# Fitting an antibody to an acidic patch on a DUF551 protein

One aspartate stands out on a loop of this Pseudomonas DUF551 domain-containing protein, paired with two arginines of the starting antibody Fv. Around it lie more aspartates and a group of hydrophobic residues. All structures and binding outcomes here are computed predictions, not measurements.

Target: MSDWIKCSERLPPIRQHVLAYRLGRKTNDGPFFAMTCGNEHRPWRYIDGDRCDITPTHWQPLPSPPTE

Starting Fv: VH: EVQLVESGGGLVKPGGSLRLSCAASGFTVSSSNMHWVRQTPEKRLEWVATITSGGGTTYFPDSVKGRFTISRDNAKNSLYLQMNSLRAEDTAVYYCARQASRFIGSKQIILRVWGQGTTVTVSS VL: DIVMTQTPLSLSVTPGQPASISCKSSQRLVDSQGRNVLNWYLQKPGQSPQLLIYYGSRRLAGVPDRFSGSGSGTDFTLKISRVEAEDVGVYYCMQGLQYPVTFGGGTKVEIK

Predicted complex (target, then binder):
Amino acid sequence: MSDWIKCSERLPPIRQHVLAYRLGRKTNDGPFFAMTCGNEHRPWRYIDGDRCDITPTHWQPLPSPPTE
Amino acid sequence: EVQLVESGGGLVKPGGSLRLSCAASGFTVSSSNMHWVRQTPEKRLEWVATITSGGGTTYFPDSVKGRFTISRDNAKNSLYLQMNSLRAEDTAVYYCARQASRFIGSKQIILRVWGQGTTVTVSS
Amino acid sequence: DIVMTQTPLSLSVTPGQPASISCKSSQRLVDSQGRNVLNWYLQKPGQSPQLLIYYGSRRLAGVPDRFSGSGSGTDFTLKISRVEAEDVGVYYCMQGLQYPVTFGGGTKVEIK
């Protein structure tokens, strides 16, 4: 079962680290770690701080840490 | 803003030792694979050391293996290159560089951020 | 070791004209996920190298679209569609697939 959320439906909370993926017509990119910032027209950054040159189409939350 | 600033270059005699420092700002140095790359007087670029973000595994080309050591100090947010048994062919501008992260599971090396460089001259 | 061979060694280009730089590797630069692990860097006069293109064809955000990378396997090309004065410098290809990490010998681009 895929937990992927379409970016067209909603974006993650700002600065939350997520898994991102670009599902293209001929090629795909990902997965990669990413986050959003407050920039409305280019909101995605890699978690190293760079602006994404790859625009994700889907994302999902990272799992919670394990507990024991 | 992410920055890397090298220091510690200078003139040293063959057989000598020198320690280069790379001060990082805008990110935690342990969070990325970090590299040293040198540029010879002929303008050739040569990779000379890597330290990984995980357990700190290190890699060196044969030309410097056994003579150079790479390390980091997380409290000072700094990367170091210890160079021993220096030779004339080690004369170069030394850059530290931060590896980009792109795809998960990729071991690909992409040198995204470079410092300004520090000059090492090995001459009698 | 993977040997990276760049041609030409230098280019003298009229402003506004195209430029093309070749990088050939002694081994395929394809990782287990099918990506071309080939980077292009520009070193402008008096500056450190700066990344332009990774994975053979992906422009870093902020790099002008007149720069394009193409090729796969062992043969890669960097093209500048219209050379500008700020494009002057030395261009290097690099393979980031395996140790030792290796660079091409560089291509000097200058304006005539």

Numbering is sequential along each chain. Antibody residues carry VH or VL, and the others belong to the target. The incumbent is the best design so far.

## Variant 1

Problem: VH A100, in CDR-H3, only grazes target D48. Is VH A100V likely to strengthen binding?

Solution: Yes, it is predicted to, and this variant becomes the incumbent. Valine rests against D48, while VH R98 and VH S101 lose their hydrogen bonds to that residue. The fuller fit of a small branched side chain apparently outweighs those losses.

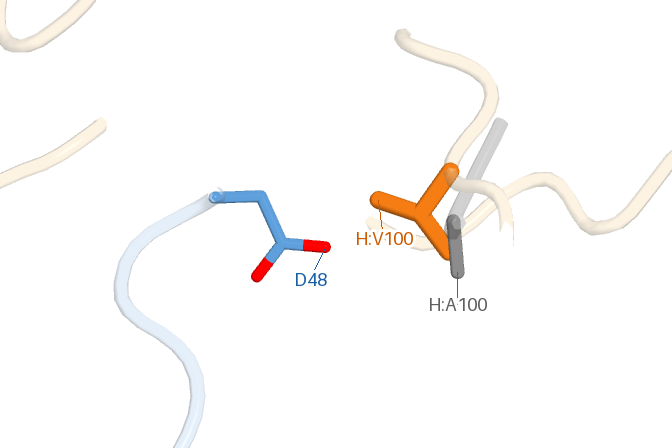
VH A100V beside target D48, with the old side chain in gray, the new in orange and the target in blue. These views use one predicted model apiece and draw its polar contacts as dashes; the discussion ignores those that don't recur across predictions.

## Variant 2

Problem: Framework residue VL Y54 lies against target D53 and hydrogen-bonds to it, while VL A61, in CDR-L2, contacts R51 and D53. Which is predicted to bind more strongly, VL Y54G + VL A61F or the incumbent?

Solution: The incumbent, by a wide predicted margin. The variant cannot be placed reliably on the target. Glycine removes a hydrogen-bonding ring and phenylalanine may crowd the alanine's niche, so either could be responsible.

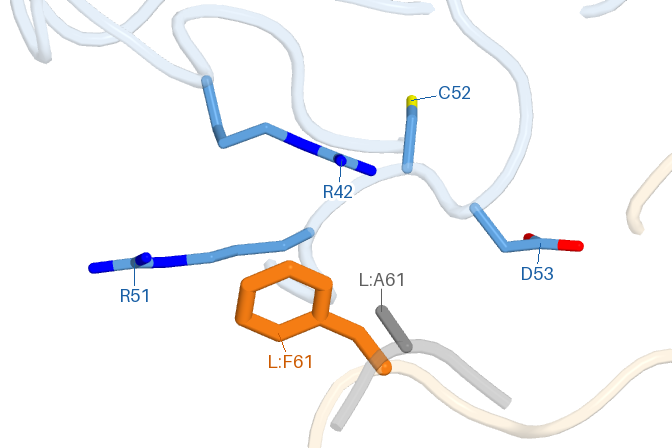
VL A61F with target R42, R51, C52 and D53.

## Variant 3

Problem: VL R35, in CDR-L1, has no lasting target contact. In CDR-L2, VL R58 forms a salt bridge with target D29 and leans on I54, and VL L60 brushes D50. Does VL R35Y + VL R58K + VL L60V strengthen or weaken the modelled complex?

Solution: It strengthens it in the prediction, and all three replacements carry forward. VL Y35 lightly touches G30, VL V60 grazes D53, and VL K58 keeps the D29 bridge while sitting near the positive R22. These contacts do not explain the gain or single out one replacement.

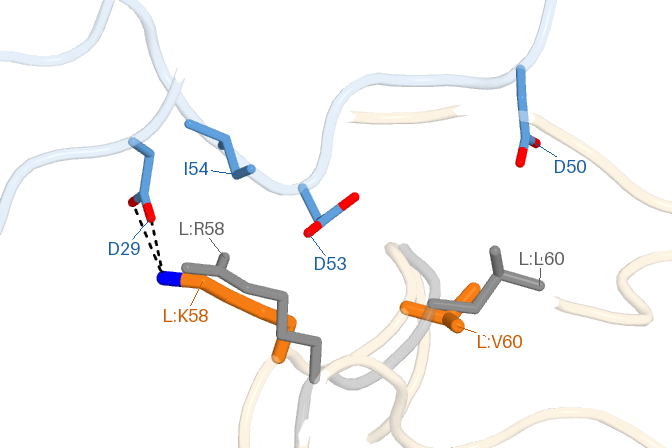
VL R58K + VL L60V with target D29, D50, D53 and I54.

## Variant 4

Problem: VH R112, in CDR-H3, forms a salt bridge with target D50, and VL A61 sits against R51 and D53. Is VH R112K + VL A61S likely to strengthen binding?

Solution: No, it is predicted to weaken it. Lysine keeps the bridge and lies against D50, while serine only skims R51 and D53. Altered charge geometry or looser packing could account for the loss.

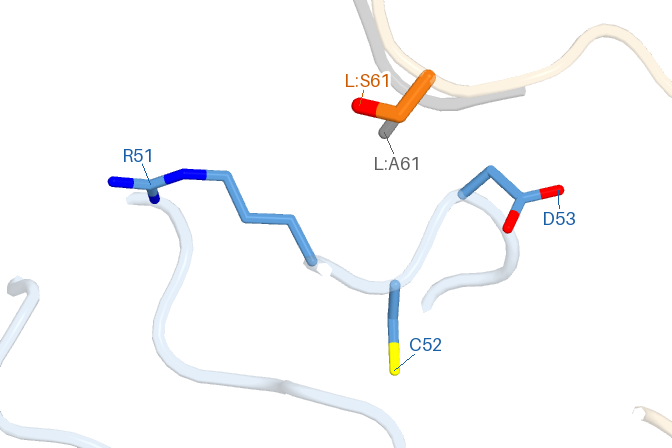
VL A61S with target R51, C52 and D53.

## Variant 5

Problem: Now only VH R112, the partner of target D50, changes. Rank VH R112K against the incumbent: which has the stronger predicted binding?

Solution: The incumbent is computed to bind more strongly, so this replacement is costly on its own. Lysine still contacts D50 and forms the salt bridge. Arginine's broad guanidinium group may engage the carboxylate better than a single amine does.

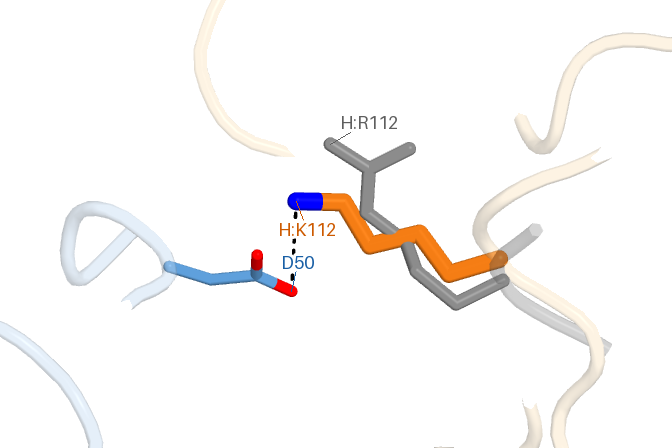
VH R112K beside target D50.

## Variant 6

Problem: VH I104, in CDR-H3, makes a backbone hydrogen bond with target P31 and nestles against P31, F32 and F33. VL K58 pairs with D29, and VL A61 contacts R51 and D53. Does VH I104V + VL K58R + VL A61S strengthen or weaken the modelled complex?

Solution: It does neither in the prediction, so the incumbent stays. Valine preserves the isoleucine's contacts, arginine keeps the D29 bridge, and serine trades D53 for a hydrogen bond to target R42. These conservative replacements may each be neutral, or their effects may cancel.

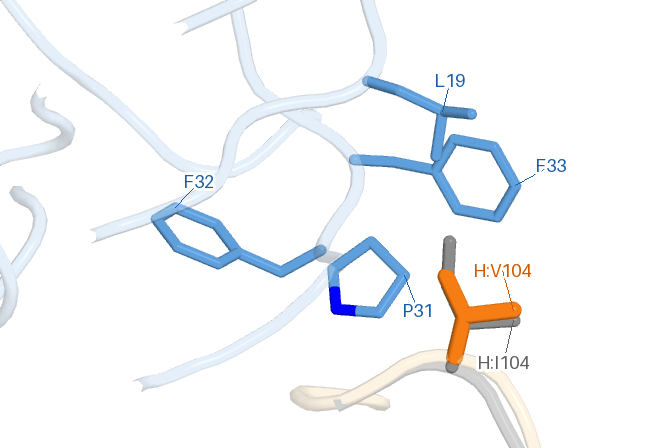
VH I104V with target L19, P31, F32 and F33.

## Variant 7

Problem: VH S101, in CDR-H3, has only glancing contact with target D48. Is VH S101K likely to strengthen binding?

Solution: No, it is predicted to be about neutral and is not kept. Lysine also just grazes D48 and forms no salt bridge. Extra positive charge seems of little use unless it reaches a carboxylate.

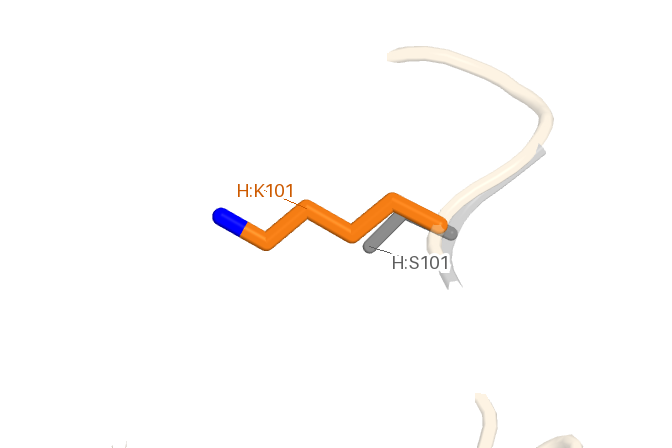
VH S101K, with no target residue close enough to be drawn.

## Variant 8

Problem: VH F103, in CDR-H3, lies across target D29, G30, F32 and I54. VL K58 pairs with D29, and VL A61 meets R51 and D53. Which is expected to bind more strongly, VH F103G + VL K58N + VL A61S or the incumbent?

Solution: The incumbent is expected to be far stronger, and no dependable arrangement emerges for the variant. Removing both a hydrophobic ring and a charged partner for D29 probably strips away too much support, though their shares cannot be separated.

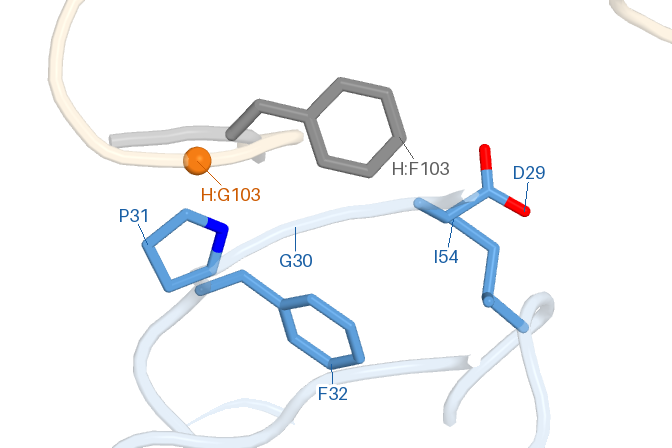
VH F103G with target D29, G30, P31, F32 and I54.

## Variant 9

Problem: In the incumbent, VH V100 lightly touches target D48, VH R112 pairs with D50, and VL V60 grazes D53. Does VH V100Y + VH R112H + VL V60Q strengthen or weaken the modelled complex?

Solution: It is predicted to weaken it greatly. Tyrosine presses against D48, glutamine hydrogen-bonds to D50, and VL A61 swaps its D53 contact for D50. Histidine, usually uncharged, hardly reaches D50. The lost salt bridge and the tyrosine's bulk are both plausible causes.

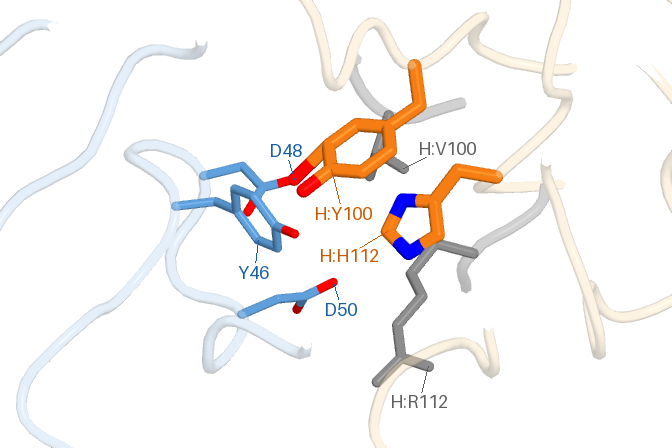
VH V100Y + VH R112H with target Y46, D48 and D50.

## Variant 10

Problem: VH F103 covers target D29, G30, F32 and I54, VH I104 lies along P31 to F33, and VL Y54 hydrogen-bonds to Y46 and D53. Is VH F103T + VH I104L + VL Y54W likely to strengthen binding?

Solution: No, predicted binding is much weaker, and the variant's position is too uncertain to assign contacts. Threonine offers less hydrophobic surface, leucine branches differently, and tryptophan is larger and lacks the hydroxyl. Any of these might spoil the fit.

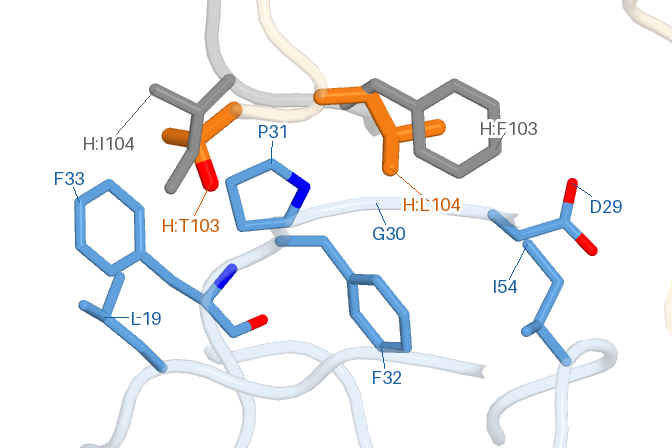
VH F103T + VH I104L laid onto the incumbent's pose, with target L19, D29 to F33 and I54.

## Variant 11

Problem: VH F103 contacts target D29, G30, F32 and I54, and VH I104 adjoins P31, F32 and F33. Rank VH F103I + VH I104V against the incumbent: which is predicted to bind more strongly?

Solution: The variant appears stronger in the prediction and becomes the incumbent. VH I103 rests on G30 alone, while VH V104 keeps the backbone bond and packing. Elsewhere, VL Y35 gains a hydrogen bond to D29, VL K58 settles against I54, and VL A61 loses its packing with D53. The smaller pair may let VL seat better around D29.

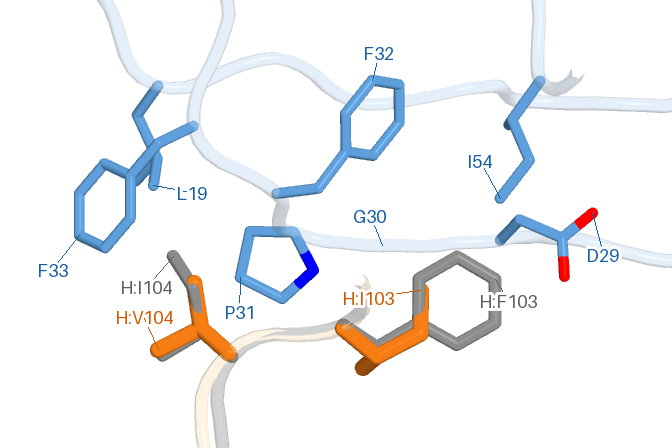
VH F103I + VH I104V with target L19, D29 to F33 and I54.

## Variant 12

Problem: In CDR-H3, VH R98 skims target D48, while VH R102 lies against Y46 and forms salt bridges with D48 and D50. Does VH R98H + VH R102V strengthen or weaken the modelled complex?

Solution: It weakens the predicted complex severely, leaving no trustworthy placement. Valine cannot pair with either aspartate, making the loss of VH R102 the likelier cause, although neither replacement is tested alone.

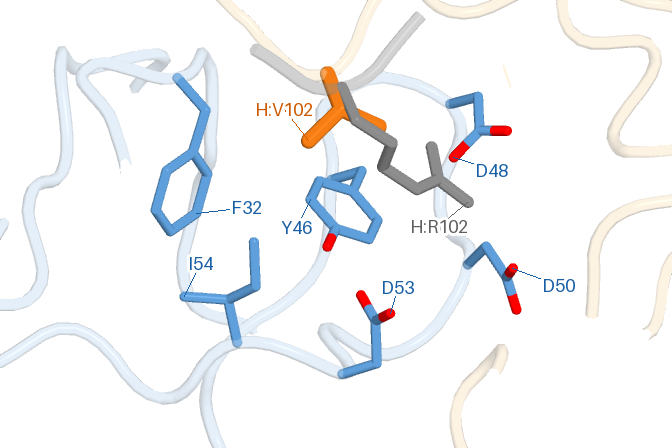
VH R102V with target residues including Y46, D48 and D50.

## Variant 13

Problem: VH I103 touches target G30, VH V104 fits against P31, F32 and F33, and VL R59, in CDR-L2, brushes D53. Is VH I103M + VH V104Y + VL R59H likely to strengthen binding?

Solution: No, it is expected to weaken it. Methionine adds contacts with D29 and F32, tyrosine keeps the backbone bond but loses F32, and histidine still brushes D53. Extra bulk in CDR-H3, or less positive charge near D53, may be to blame.

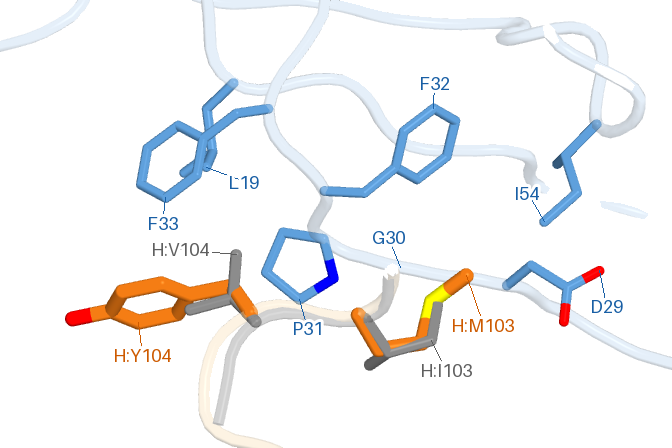
VH I103M + VH V104Y with target L19, D29 to F33 and I54.

## Variant 14

Problem: VL Y35 hydrogen-bonds to target D29. Which has the stronger computed binding, VL Y35N or the incumbent?

Solution: The incumbent, by a large computed margin. Asparagine makes no persistent contact, and VL K58 no longer rests on I54. Although asparagine can form hydrogen bonds, it is probably too short to reach D29.

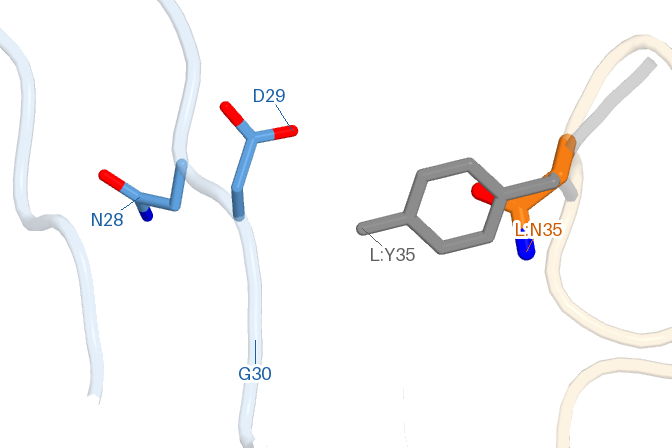
VL Y35N with target N28, D29 and G30.

## Variant 15

Problem: VH I103 sits on target G30, VH R112 pairs closely with D50, and VL A61 contacts R51. Does VH I103G + VH R112K + VL A61S strengthen or weaken the modelled complex?

Solution: It weakens it sharply in the prediction, with no reliable binding geometry. The lysine is already unfavorable alone in variant 5, and glycine may add to the cost by removing packing and loosening the loop.

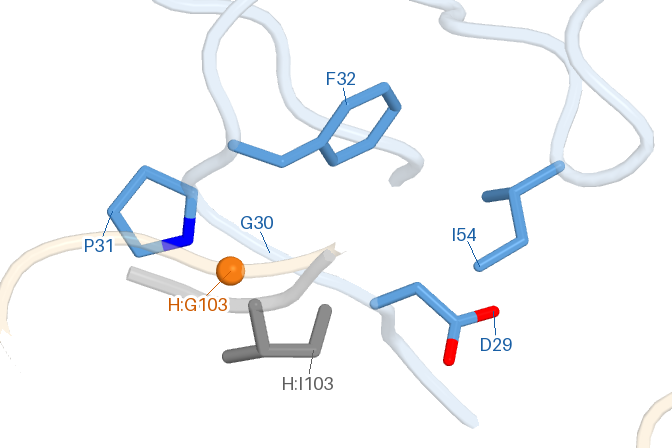
VH I103G with target D29, G30, P31, F32 and I54.

## Variant 16

Problem: VH V100 rests against target D48. Is VH V100Y alone likely to strengthen binding?

Solution: No, binding is predicted to be far weaker, and the antibody cannot be positioned with confidence. Since valine improves on alanine here, the space probably suits a modest side chain but is too tight for a ring.

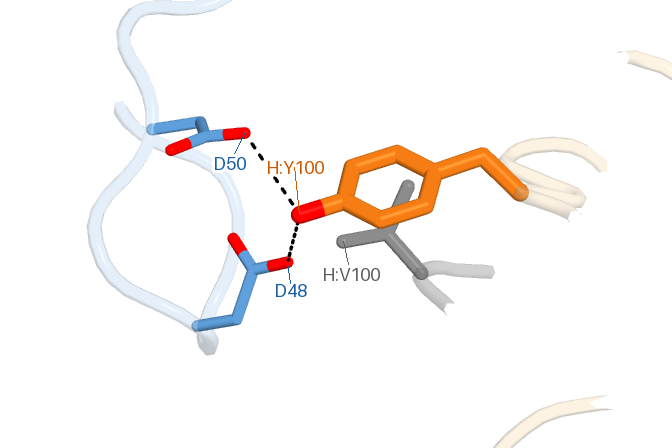
VH V100Y with target D48 and D50.

## What the predictions favor

Variant 11 is the best overall, carrying VH A100V + VH F103I + VH I104V + VL R35Y + VL R58K + VL L60V. It ranks far above the start, with a moderately confident predicted interface.

Final Fv: VH: EVQLVESGGGLVKPGGSLRLSCAASGFTVSSSNMHWVRQTPEKRLEWVATITSGGGTTYFPDSVKGRFTISRDNAKNSLYLQMNSLRAEDTAVYYCARQVSRIVGSKQIILRVWGQGTTVTVSS VL: DIVMTQTPLSLSVTPGQPASISCKSSQRLVDSQGYNVLNWYLQKPGQSPQLLIYYGSKRVAGVPDRFSGSGSGTDFTLKISRVEAEDVGVYYCMQGLQYPVTFGGGTKVEIK

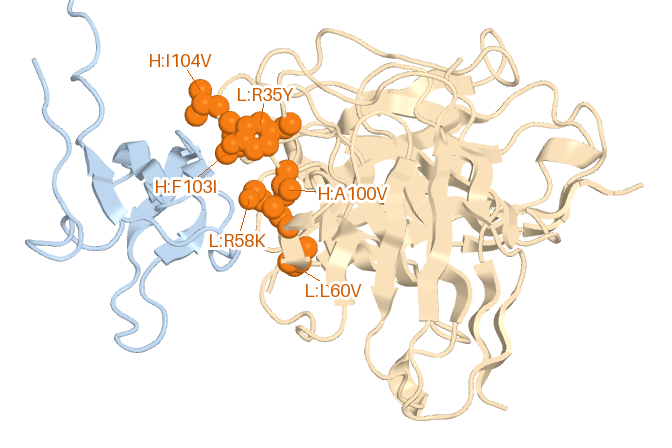
The final complex, with the target pale blue, the antibody pale orange and side chains that differ from the start as orange spheres.

The predictions favor well-placed partners for the target's aspartates: VH R102 for D48 and D50, arginine over lysine at VH 112 for D50, and lysine or arginine at VL 58 for D29. Tyrosines supply hydrogen bonds, from VL 35 to D29 and from VL 54 to Y46 and D53.

For packing, they favor compact hydrophobic side chains: VH V100 against D48, VL A61 against R51, and VH I103 with VH V104 along G30 to F33, retaining the backbone bond to P31.

They disfavor tyrosine at VH 100 and asparagine at VL 35. On the less direct evidence of combined replacements, they also disfavor glycine or threonine at VH 103, a large ring at VH 104, and giving up VH R102 or VL Y54.